# Antibody variants against a type I restriction enzyme R protein domain

The target is a bacterial type I restriction enzyme R protein N-terminal domain-containing protein.

Target sequence (residues cited without a prefix): MRATIFDPVRRKRVALTPEEDVRQQLIKMLSQERGYPLALMTCEFSIILNGRSFRGDLVIHSREGMPVMIAECKAPYIKLTRETFDQILTYNASLGVKHILLTNGRDTYFASLNVESGKFEYKSEIPDYNELSQK

Starting antibody Fv (heavy chain H: and light chain L:, each numbered sequentially): VH: QVQLVQSGAEVKKPGASVKVSCKAFGYTFTDHSMHWVRQAPGQGLEWVGWIDPEEGDTNYAQKFQGRVTMTRDTSISTAYMELSRLRSDDTAVYYCARDNVNGNSLDIWGQGTMVTVSS VL: DIQMTQSPSSVSASVGDRVTIACRASESTFVDLNWYQQRPGKAPQLLIYAADILHSGVPSRFSGSGSGTDFTLTINSLQPEDFATYYCQQYYGETGTFGGGTKLEIK

Folding the sequences together gives this model.
């Protein structure tokens, strides 16, 4: 398949794979419905936090430029489970990024780090951008 | 230091072509799309198009479709814009500008190249 | 393509004044709108992106606001170097479109 889609985050046309379609629909929802600036999103961004290097699939930054959310996108035929999401939360716990999202376009998991407990708490909704930066 | 340095002023007759160059310094050339924007004397800014220097893909404003060609040479970190079948109303300063992947904006601009089209 | 309308086309003001410049898009650009400053004889420079975020090195007397179709740029306590032309730009889709510009002149 050689279809392409314009990616407003990378500012170029990219191959339209099933995973890419999920990523583009997430970007569209965040930007158009939740007020996330495209200018504060990056794809495949390398994060060096707490002495470790990590590469986020889609990374949302605060207005100060710090990574505040990592979103992982999977093709729709990849089954997502709570166990898989808990593994992602565990992997990311040392990075200091407060919000973690996992989606395949059908199912979406979202969790926020509770600073007092040091644990991620599952959330039922993705917050608006302005609510995201308050926490 | 990040900067974009453009080729010098050009004077052309109607019907000719012009090719403007834009050399990038201080950053990885292939990581950022390059835009071209023009400004006629006393007028506002007009977007011409962009090129992805990694893949060579382009997108042109409808007004310029069929008359503009954007290319690059990654070995010397240089982007080019060629405009053909020049008319007097193509007289303008032509800017290259870097697309800031992390800021979704045109964050670095070249100094501009004056192209004068006169009979 | 989205059309960008700026108003006013020009404004005269004094050092120390507060000036507000408006930009209206024909279709929503959501929150991704940029502002550029162009001093006479110079290339444009990025001033504000994502409607309200100052580019690095931009003085805090500049601010932006708005979303969707209606955006404003505000300059508090004008300085001599602020007399320039200001352009908004939508930058949501594959193409970018500039407003017609607002020339800020010394009174």
């Amino acid at each position: 398949m050689r279809a392409t889609i314009f990616d407003p985050v990378r500012r170029k046309r990219v191959a339209l794979t099933p995973e890419e379609d999920v990523r583009q629909q997430l970007i569209k929802m965040l930007s158009q419905e939740r007020g996330y600036p495209l200018a504060l999103m990056t794809c495949e961004f390398s994060i060096i936090l707490n002495g470790r290097s990590f590469r986020g699939d889609l990374v949302i930054h605060s207005r100060e430029g710090m990574p505040v959310m990592i979103a992982e996108c999977k093709a729709p035929y990849i089954k997502l489970t709570r166990e898989t999401f808990d593994q992602i939360l565990t992997y990311n716990a040392s990075l200091g990024v407060k919000h973690i999202l996992l989606t395949n376009g059908r199912d979406t998991y979202f969790a926020s780090l509770n600073v007092e407990s040091g644990k991620f708490e599952y959330k039922s909704e993705i917050p608006d951008y302005n609510e995201l930066s308050q926490k | 230091q990040v900067q974009l340095v453009q080729s010098g002023a050009e004077v052309k007759k109607p019907g000719a072509s012009v090719k403007v160059s834009c050399k990038a310094f201080g950053y990885t050339f292939t990581d950022h799309s390059m835009h071209w924007v023009r400004q006629a004397p006393g007028q506002g800014l007009e977007w011409v198009g962009w090129i992805d220097p990694e893949e060579g893909d382009t997108n042109y404003a409808q007004k310029f479709q069929g008359r503009v060609t954007m290319t690059r040479d990654t070995s010397i970190s240089t982007a080019y814009m060629e405009l053909s079948r020049l008319r007097s109303d193509d007289t303008a300063v032509y800017y290259c500008a870097r697309d800031n992947v992390n800021g979704n904006s045109l964050d670095i601009w070249g100094q501009g190249t004056m192209v004068t089209v006169s009979s | 393509d989205i059309q960008m309308t700026q108003s006013p086309s020009s404004v005269s003001a004094s050092v120390g004044d507060r000036v507000t410049i408006a930009c209206r898009a024909s279709e929503s650009t959501f929150v991704d709108l940029n502002w550029y400053q162009q001093r006479p004889g110079k290339a444009p420079q990025l001033l504000i992106y994502a409607a309200d975020i100052l580019h690095s090195g931009v003085p805090s007397r500049f601010s932006g606001s708005g979303s969707g179709t209606d955006f404003t740029l505000t300059i508090n306590s004008l300085q001599p170097e602020d007399f320039a032309t200001y352009y908004c730009q939508q930058y949501y889709g594959e193409t970018g479109t500039f407003g017609g510009g607002t020339k800020l002149e010394i009174k």

All structures and binding outcomes described here come from computation rather than measurement.

## The CDR3 loops

The first candidate, L:Y91D in CDR-L3, is predicted to be deleterious. In the starting design, L:Tyr91 lies against Arg11 and hydrogen-bonds to it through the backbone. Aspartate might seem a natural partner for arginine, but it yields no reliable model of the complex, suggesting that the ring's broad surface matters more here than charge. The starting design remains the running best.

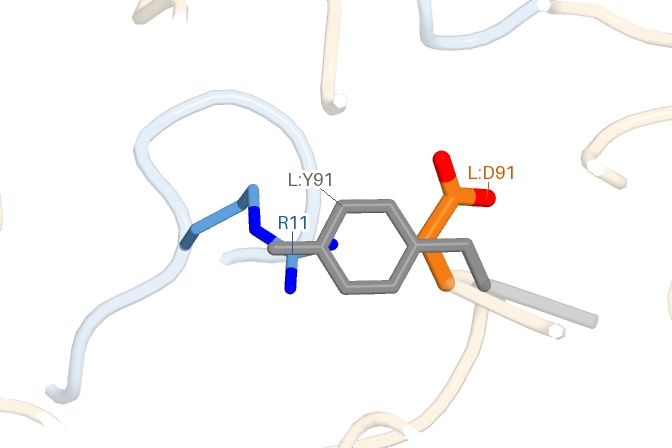
L:Y91D beside Arg11, with the old side chain in gray, the new one in orange and the target in blue. In every panel, a dashed line is a polar contact in that particular model; only those that persist from model to model count as bonds in the text.

H:N102R/L:F30Y, in CDR-H3 and CDR-L1, gives a large predicted gain and becomes the running best. Where H:Asn102 only grazes Ala39, Thr42 and Phe45, the longer arginine reaches His61 and Gly65 and hydrogen-bonds to the Gly65 backbone. L:Tyr30 rests on Gln32 as phenylalanine did. Elsewhere, H:Asp52 gains a salt bridge to Lys12, and L:Val31 meets Gly35. The arginine's reach is a plausible explanation, but neither edit is tested alone.

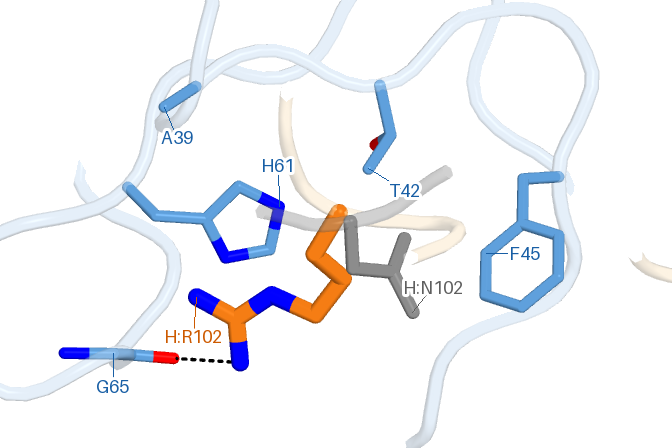
H:N102R with Ala39, Thr42, Phe45, His61 and Gly65.

Next door, H:V101L is predicted to be neutral and is not kept. Valine sits against Phe45, whereas the larger leucine only brushes it. This particular hydrophobic contact seems to contribute little.

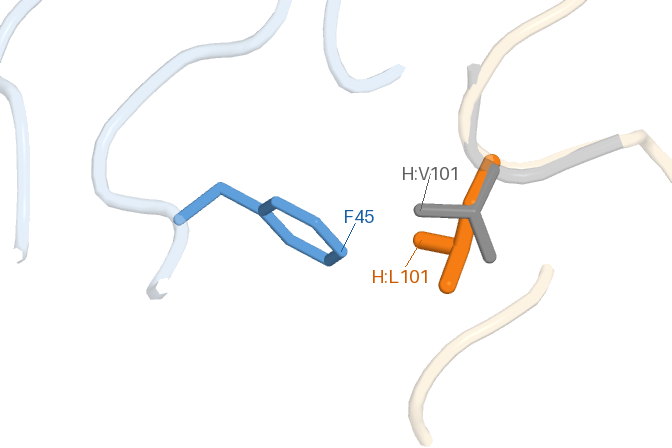
H:V101L beside Phe45.

## The light chain along the target's helix and loops

With L:D32P in CDR-L1, predicted affinity decreases sharply. L:Asp32 nestles against Pro37 and Leu38 and hydrogen-bonds to the backbone of Leu38 and Ala39. A carboxylate suits such a loop because it can accept bonds from exposed amides. Proline has no equivalent group and also constrains the antibody's backbone, either of which could explain why this candidate cannot be placed reliably on the target.

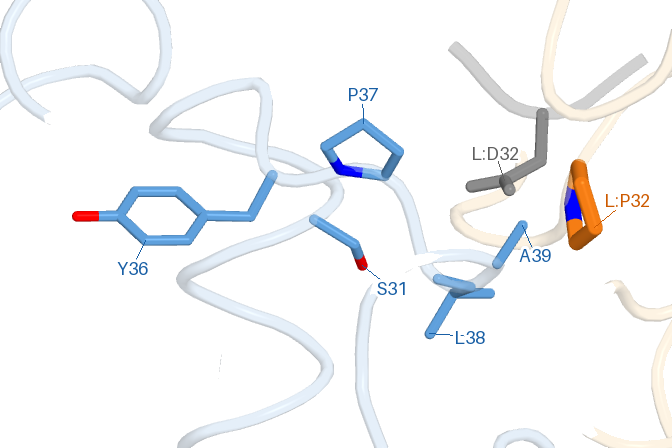
L:D32P with Ser31 and the loop from Tyr36 to Ala39.

L:A50V/L:G93A is computed to be strongly unfavorable. In the running best, L:Ala50 of CDR-L2 touches Pro37, and the backbone of L:Gly93 in CDR-L3 hydrogen-bonds to Arg11. No trustworthy bound structure emerges after the edits. Crowding by the branched valine or a change in CDR-L3 shape is possible, but their effects cannot be separated.

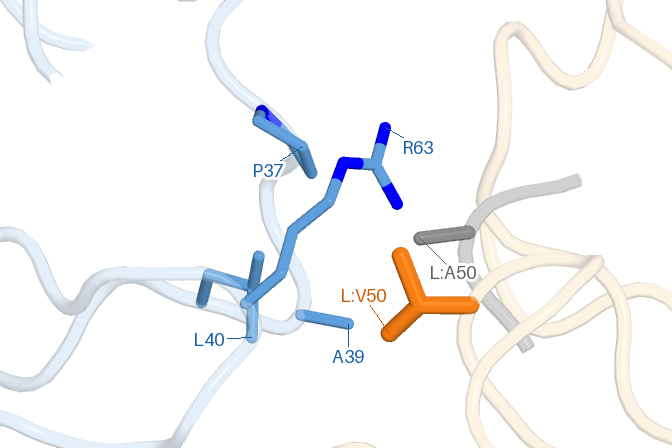
L:A50V with Pro37, Ala39, Leu40 and Arg63.

The pair L:Y30T/L:E94H brings a large predicted loss. It removes both the ring lying on Gln32 and a CDR-L3 glutamate that contacts Phe6 and forms a salt bridge with Arg13. Histidine cannot supply that negative charge. Still, the new interface is too uncertain to read, and either edit could be responsible.

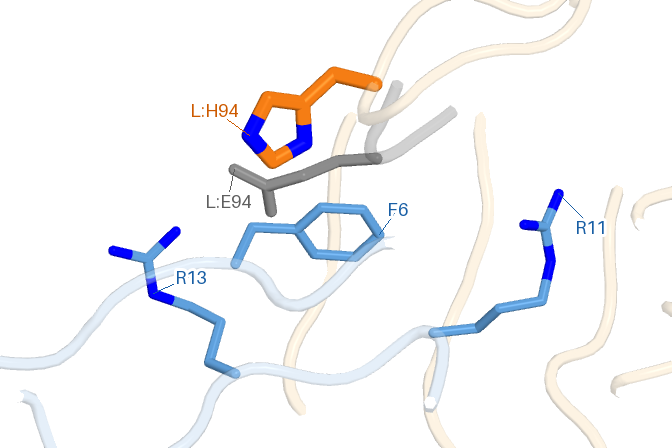
L:E94H with Phe6, Arg11 and Arg13.

The framework edit L:Y49G is predicted to be highly deleterious. L:Tyr49 covers Ala39, and with glycine the complex has no well-defined arrangement. A large side chain may be needed to reach so small a target residue, or to support the neighboring antibody loops. None of these light-chain candidates is carried forward.

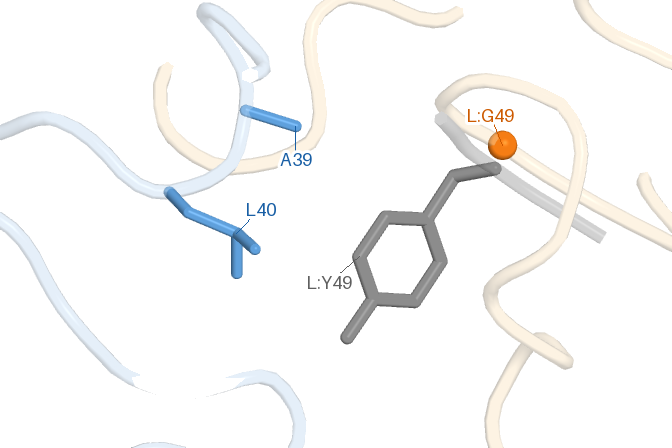
L:Y49G with Ala39 and Leu40.

## Around Arg11 and Gln32

In CDR-H1, H:S33I leaves predicted affinity about the same, so serine stays. Both the serine of the running best and the isoleucine make only marginal contact with Arg11. L:Tyr92 loses its backbone hydrogen bond to Arg11 and its packing against Ser31, without an evident net cost.

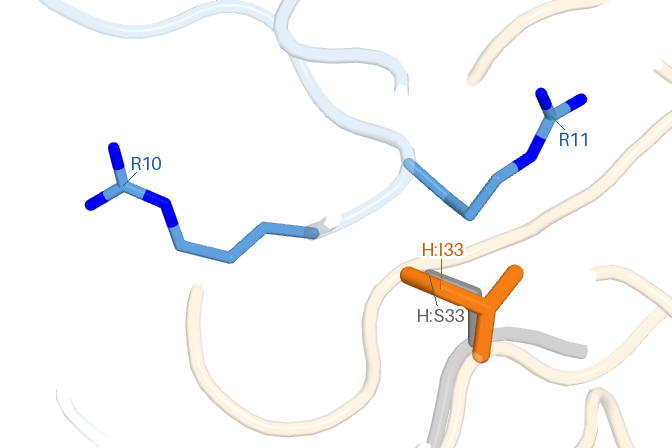
H:S33I near Arg10 and Arg11.

L:Y30G is predicted to be beneficial and joins the running best. Glycine gives up the ring's contact with Gln32 and scarcely reaches the target helix, while L:Tyr92 loses its hydrogen bond and packing with Ser31. In exchange, L:Ser28 now hydrogen-bonds to Gln32 through both backbone and side chain. Glycine's small size or flexibility probably lets CDR-L1 settle differently, so that removing one side chain helps a neighbor engage.

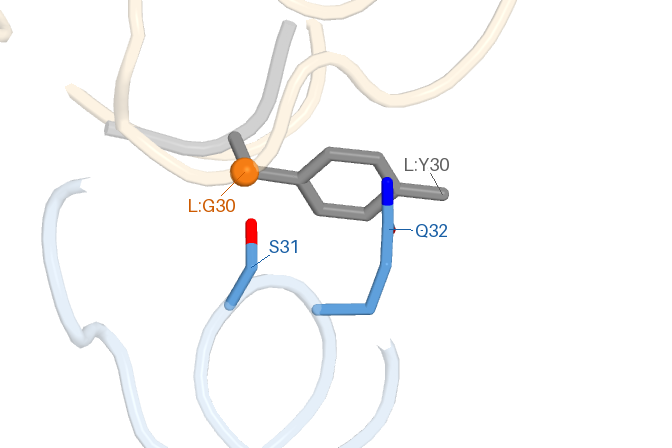
L:Y30G with Ser31 and Gln32.

With L:G93F in CDR-L3, predicted affinity increases, and the edit is kept. Phenylalanine retains glycine's backbone hydrogen bond to Arg11, and its ring adds no target contact. The contacts therefore do not explain the gain, although a less flexible loop is one possibility. Tolerance of this ring also hints that valine was the problem in L:A50V/L:G93A, without proving it.

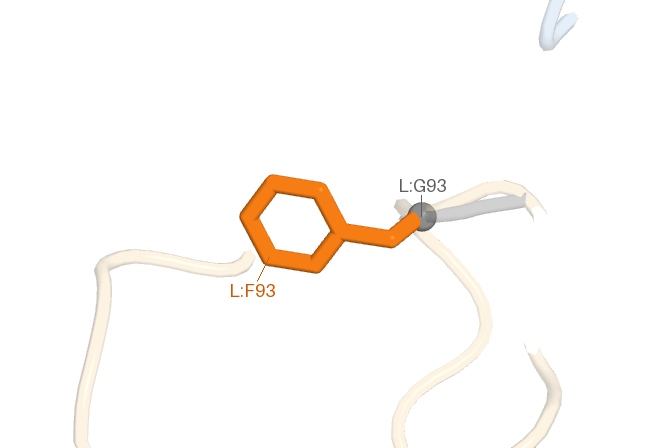
L:G93F, with no target residue close enough to be drawn.

## The heavy-chain loops and Ala39

H:E55Y/H:N104Y is computed to be unfavorable and is set aside. Position H:55 in CDR-H2 has no persistent target contact with either residue. In CDR-H3, H:Asn104 touches Ala39, while tyrosine spreads across Val9, Arg11, Leu38 and Ala39. A wider footprint is thus no guarantee of improvement. The ring may fit awkwardly between the target loops, or losing glutamate may weaken long-range attraction to the target's basic residues.

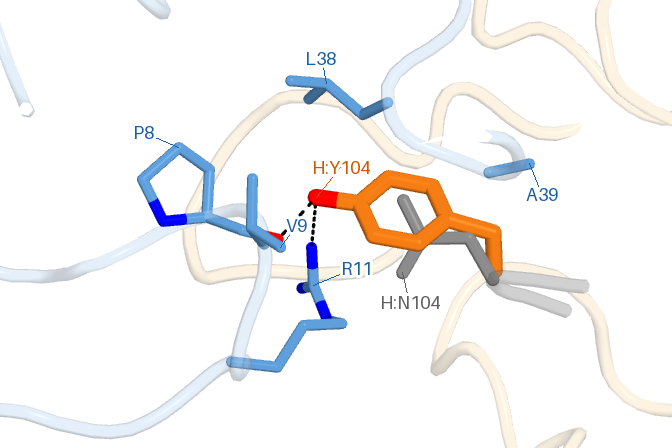
H:N104Y with Pro8, Val9, Arg11, Leu38 and Ala39.

H:G103V produces a predicted gain and gives a new running best. Like glycine, valine only skims Ala39, and the contacts change elsewhere. H:Asp99 now lies against Arg11, and H:Val101 against Arg10 and Arg11. Meanwhile, L:Asp32 loses its Pro37 contact and its bond to the Ala39 backbone, and L:Ile53 leaves Leu40. The branched residue may bias CDR-H3 toward a shape that meets the arginines well enough to outweigh those losses.

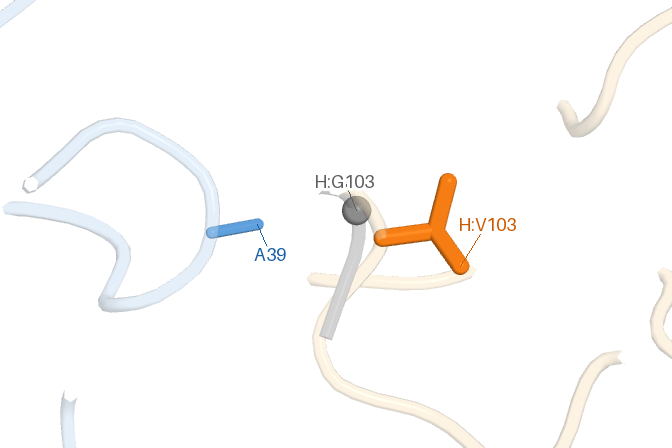
H:G103V beside Ala39.

## The light chain around Ser31 and Gln32

The CDR-L1 candidate L:S28N is predicted to be neutral and is not adopted. Asparagine preserves serine's backbone hydrogen bond to Gln32, while its side chain rests against that residue and bonds to its backbone. Either small polar residue appears able to serve here.

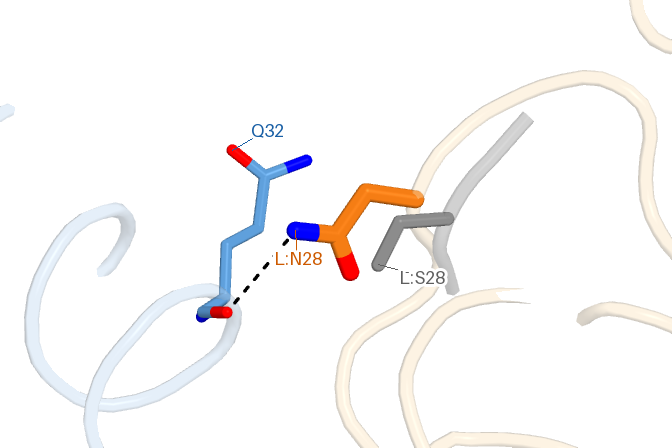
L:S28N beside Gln32.

For L:G30T/L:Y92L, predicted affinity decreases greatly. Threonine presses against Ser31, which glycine hardly reaches. L:Tyr92 contacts Ser31, Gln32 and Leu38 and makes a backbone hydrogen bond to Arg11, whereas leucine has only glancing contact with Pro8, Gln32 and Leu38. The bonds from L:Ser28 to Gln32 and from L:Asp32 to Ser31 also disappear. A new salt bridge from H:Asp99 to Arg11 does not compensate, nor do contacts of H:Asn104 with Arg11 and L:Asp32 with Pro37. Either edit could disturb the fit along the helix, and neither is kept.

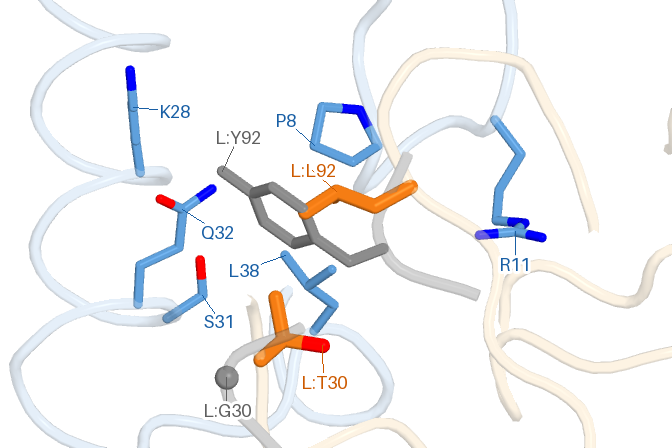
L:G30T/L:Y92L with Pro8, Arg11, Lys28, Ser31, Gln32 and Leu38.

L:D32S is predicted to be deleterious, so aspartate stays. In the running best, L:Asp32 hydrogen-bonds to Ser31 and the Leu38 backbone and sits against Leu38. Serine keeps only a faint Leu38 contact. Packing is also lost between H:Asn104 and Leu38, L:Ala50 and Pro37, and L:Tyr92 and Ser31, although H:Asn104 gains a bond to the Pro8 backbone. Together with the proline result, this suggests that the site needs the reach and hydrogen-bond acceptors of aspartate.

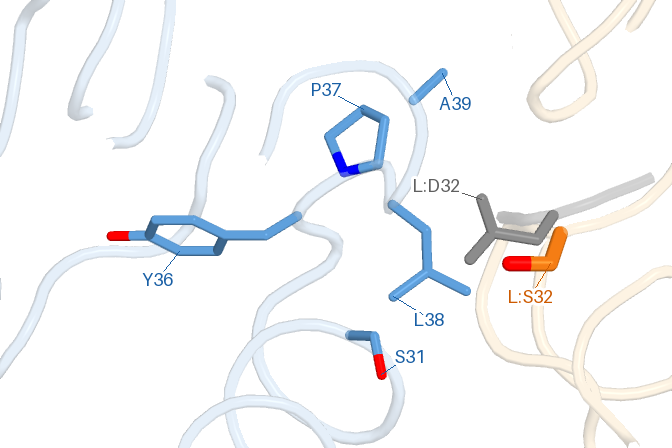
L:D32S with Ser31, Tyr36, Pro37, Leu38 and Ala39.

L:G30K gives a large predicted loss, and the running best stands. Glycine makes minimal contact with Ser31 and Gln32, and lysine leaves no dependable complex to inspect. Since aromatic residues here do allow a modelled interface, size alone is an unlikely cause. Positive charge may add to the cost of losing glycine's flexibility.

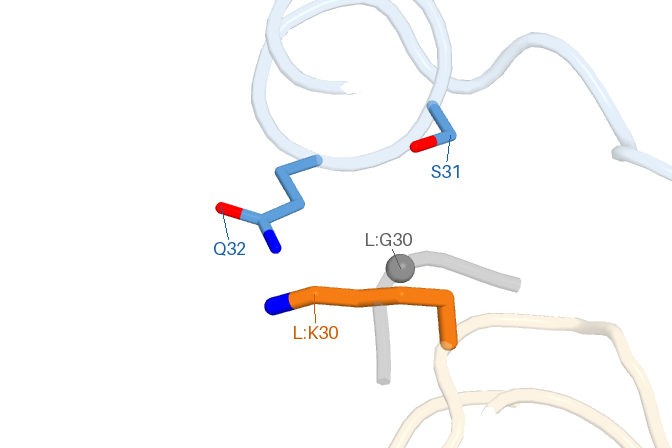
L:G30K with Ser31 and Gln32.

## The whole interface

The overall best design carries H:N102R/H:G103V/L:F30G/L:G93F, with position L:30 passing through tyrosine on the way. Its predicted binding is far better than that of the starting design, and its interface is modelled with confidence.

Its sequence is: VH: QVQLVQSGAEVKKPGASVKVSCKAFGYTFTDHSMHWVRQAPGQGLEWVGWIDPEEGDTNYAQKFQGRVTMTRDTSISTAYMELSRLRSDDTAVYYCARDNVRVNSLDIWGQGTMVTVSS VL: DIQMTQSPSSVSASVGDRVTIACRASESTGVDLNWYQQRPGKAPQLLIYAADILHSGVPSRFSGSGSGTDFTLTINSLQPEDFATYYCQQYYFETGTFGGGTKLEIK

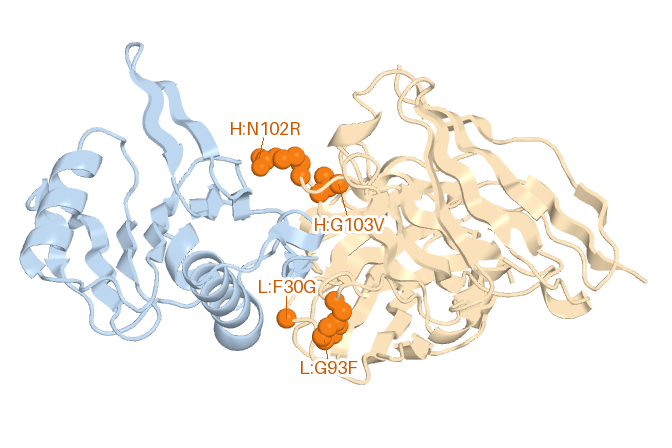
The final complex, with the target in pale blue, the binder in pale orange and the side chains that differ from the start as orange spheres.

The predictions favor a binder that surrounds Arg11. The backbone of L:Tyr91, L:Tyr92 and L:Phe93 supplies hydrogen bonds, while L:Tyr91, H:Asp99 and H:Val101 lie against the arginine. Tyrosine is preferred to aspartate at L:91. Phenylalanine at L:93 and valine at H:103 both improve on glycine, perhaps by shaping their loops. Nearby, H:Trp50 and the acidic L:Glu94 meet Phe6, and the latter pairs with Arg13.

From Ser31 to Ala39, the predictions favor a small polar residue at L:28, glycine at L:30, aspartate at L:32 and tyrosine at L:49, with L:Asp52 pairing with Arg63 alongside. Support for the small L:Ala50, the aromatic L:Tyr92, L:Glu94 and H:Asn104 is less direct because it comes from paired edits. The same holds for H:Arg102, whose early contacts are not among those of the final interface.

The edits to avoid, by these predictions, are those that remove the rings at L:49 or L:91, replace the carboxylate at L:32, or put lysine at L:30. Extra hydrophobic bulk at H:33 or H:101 brings no predicted benefit in the forms tried.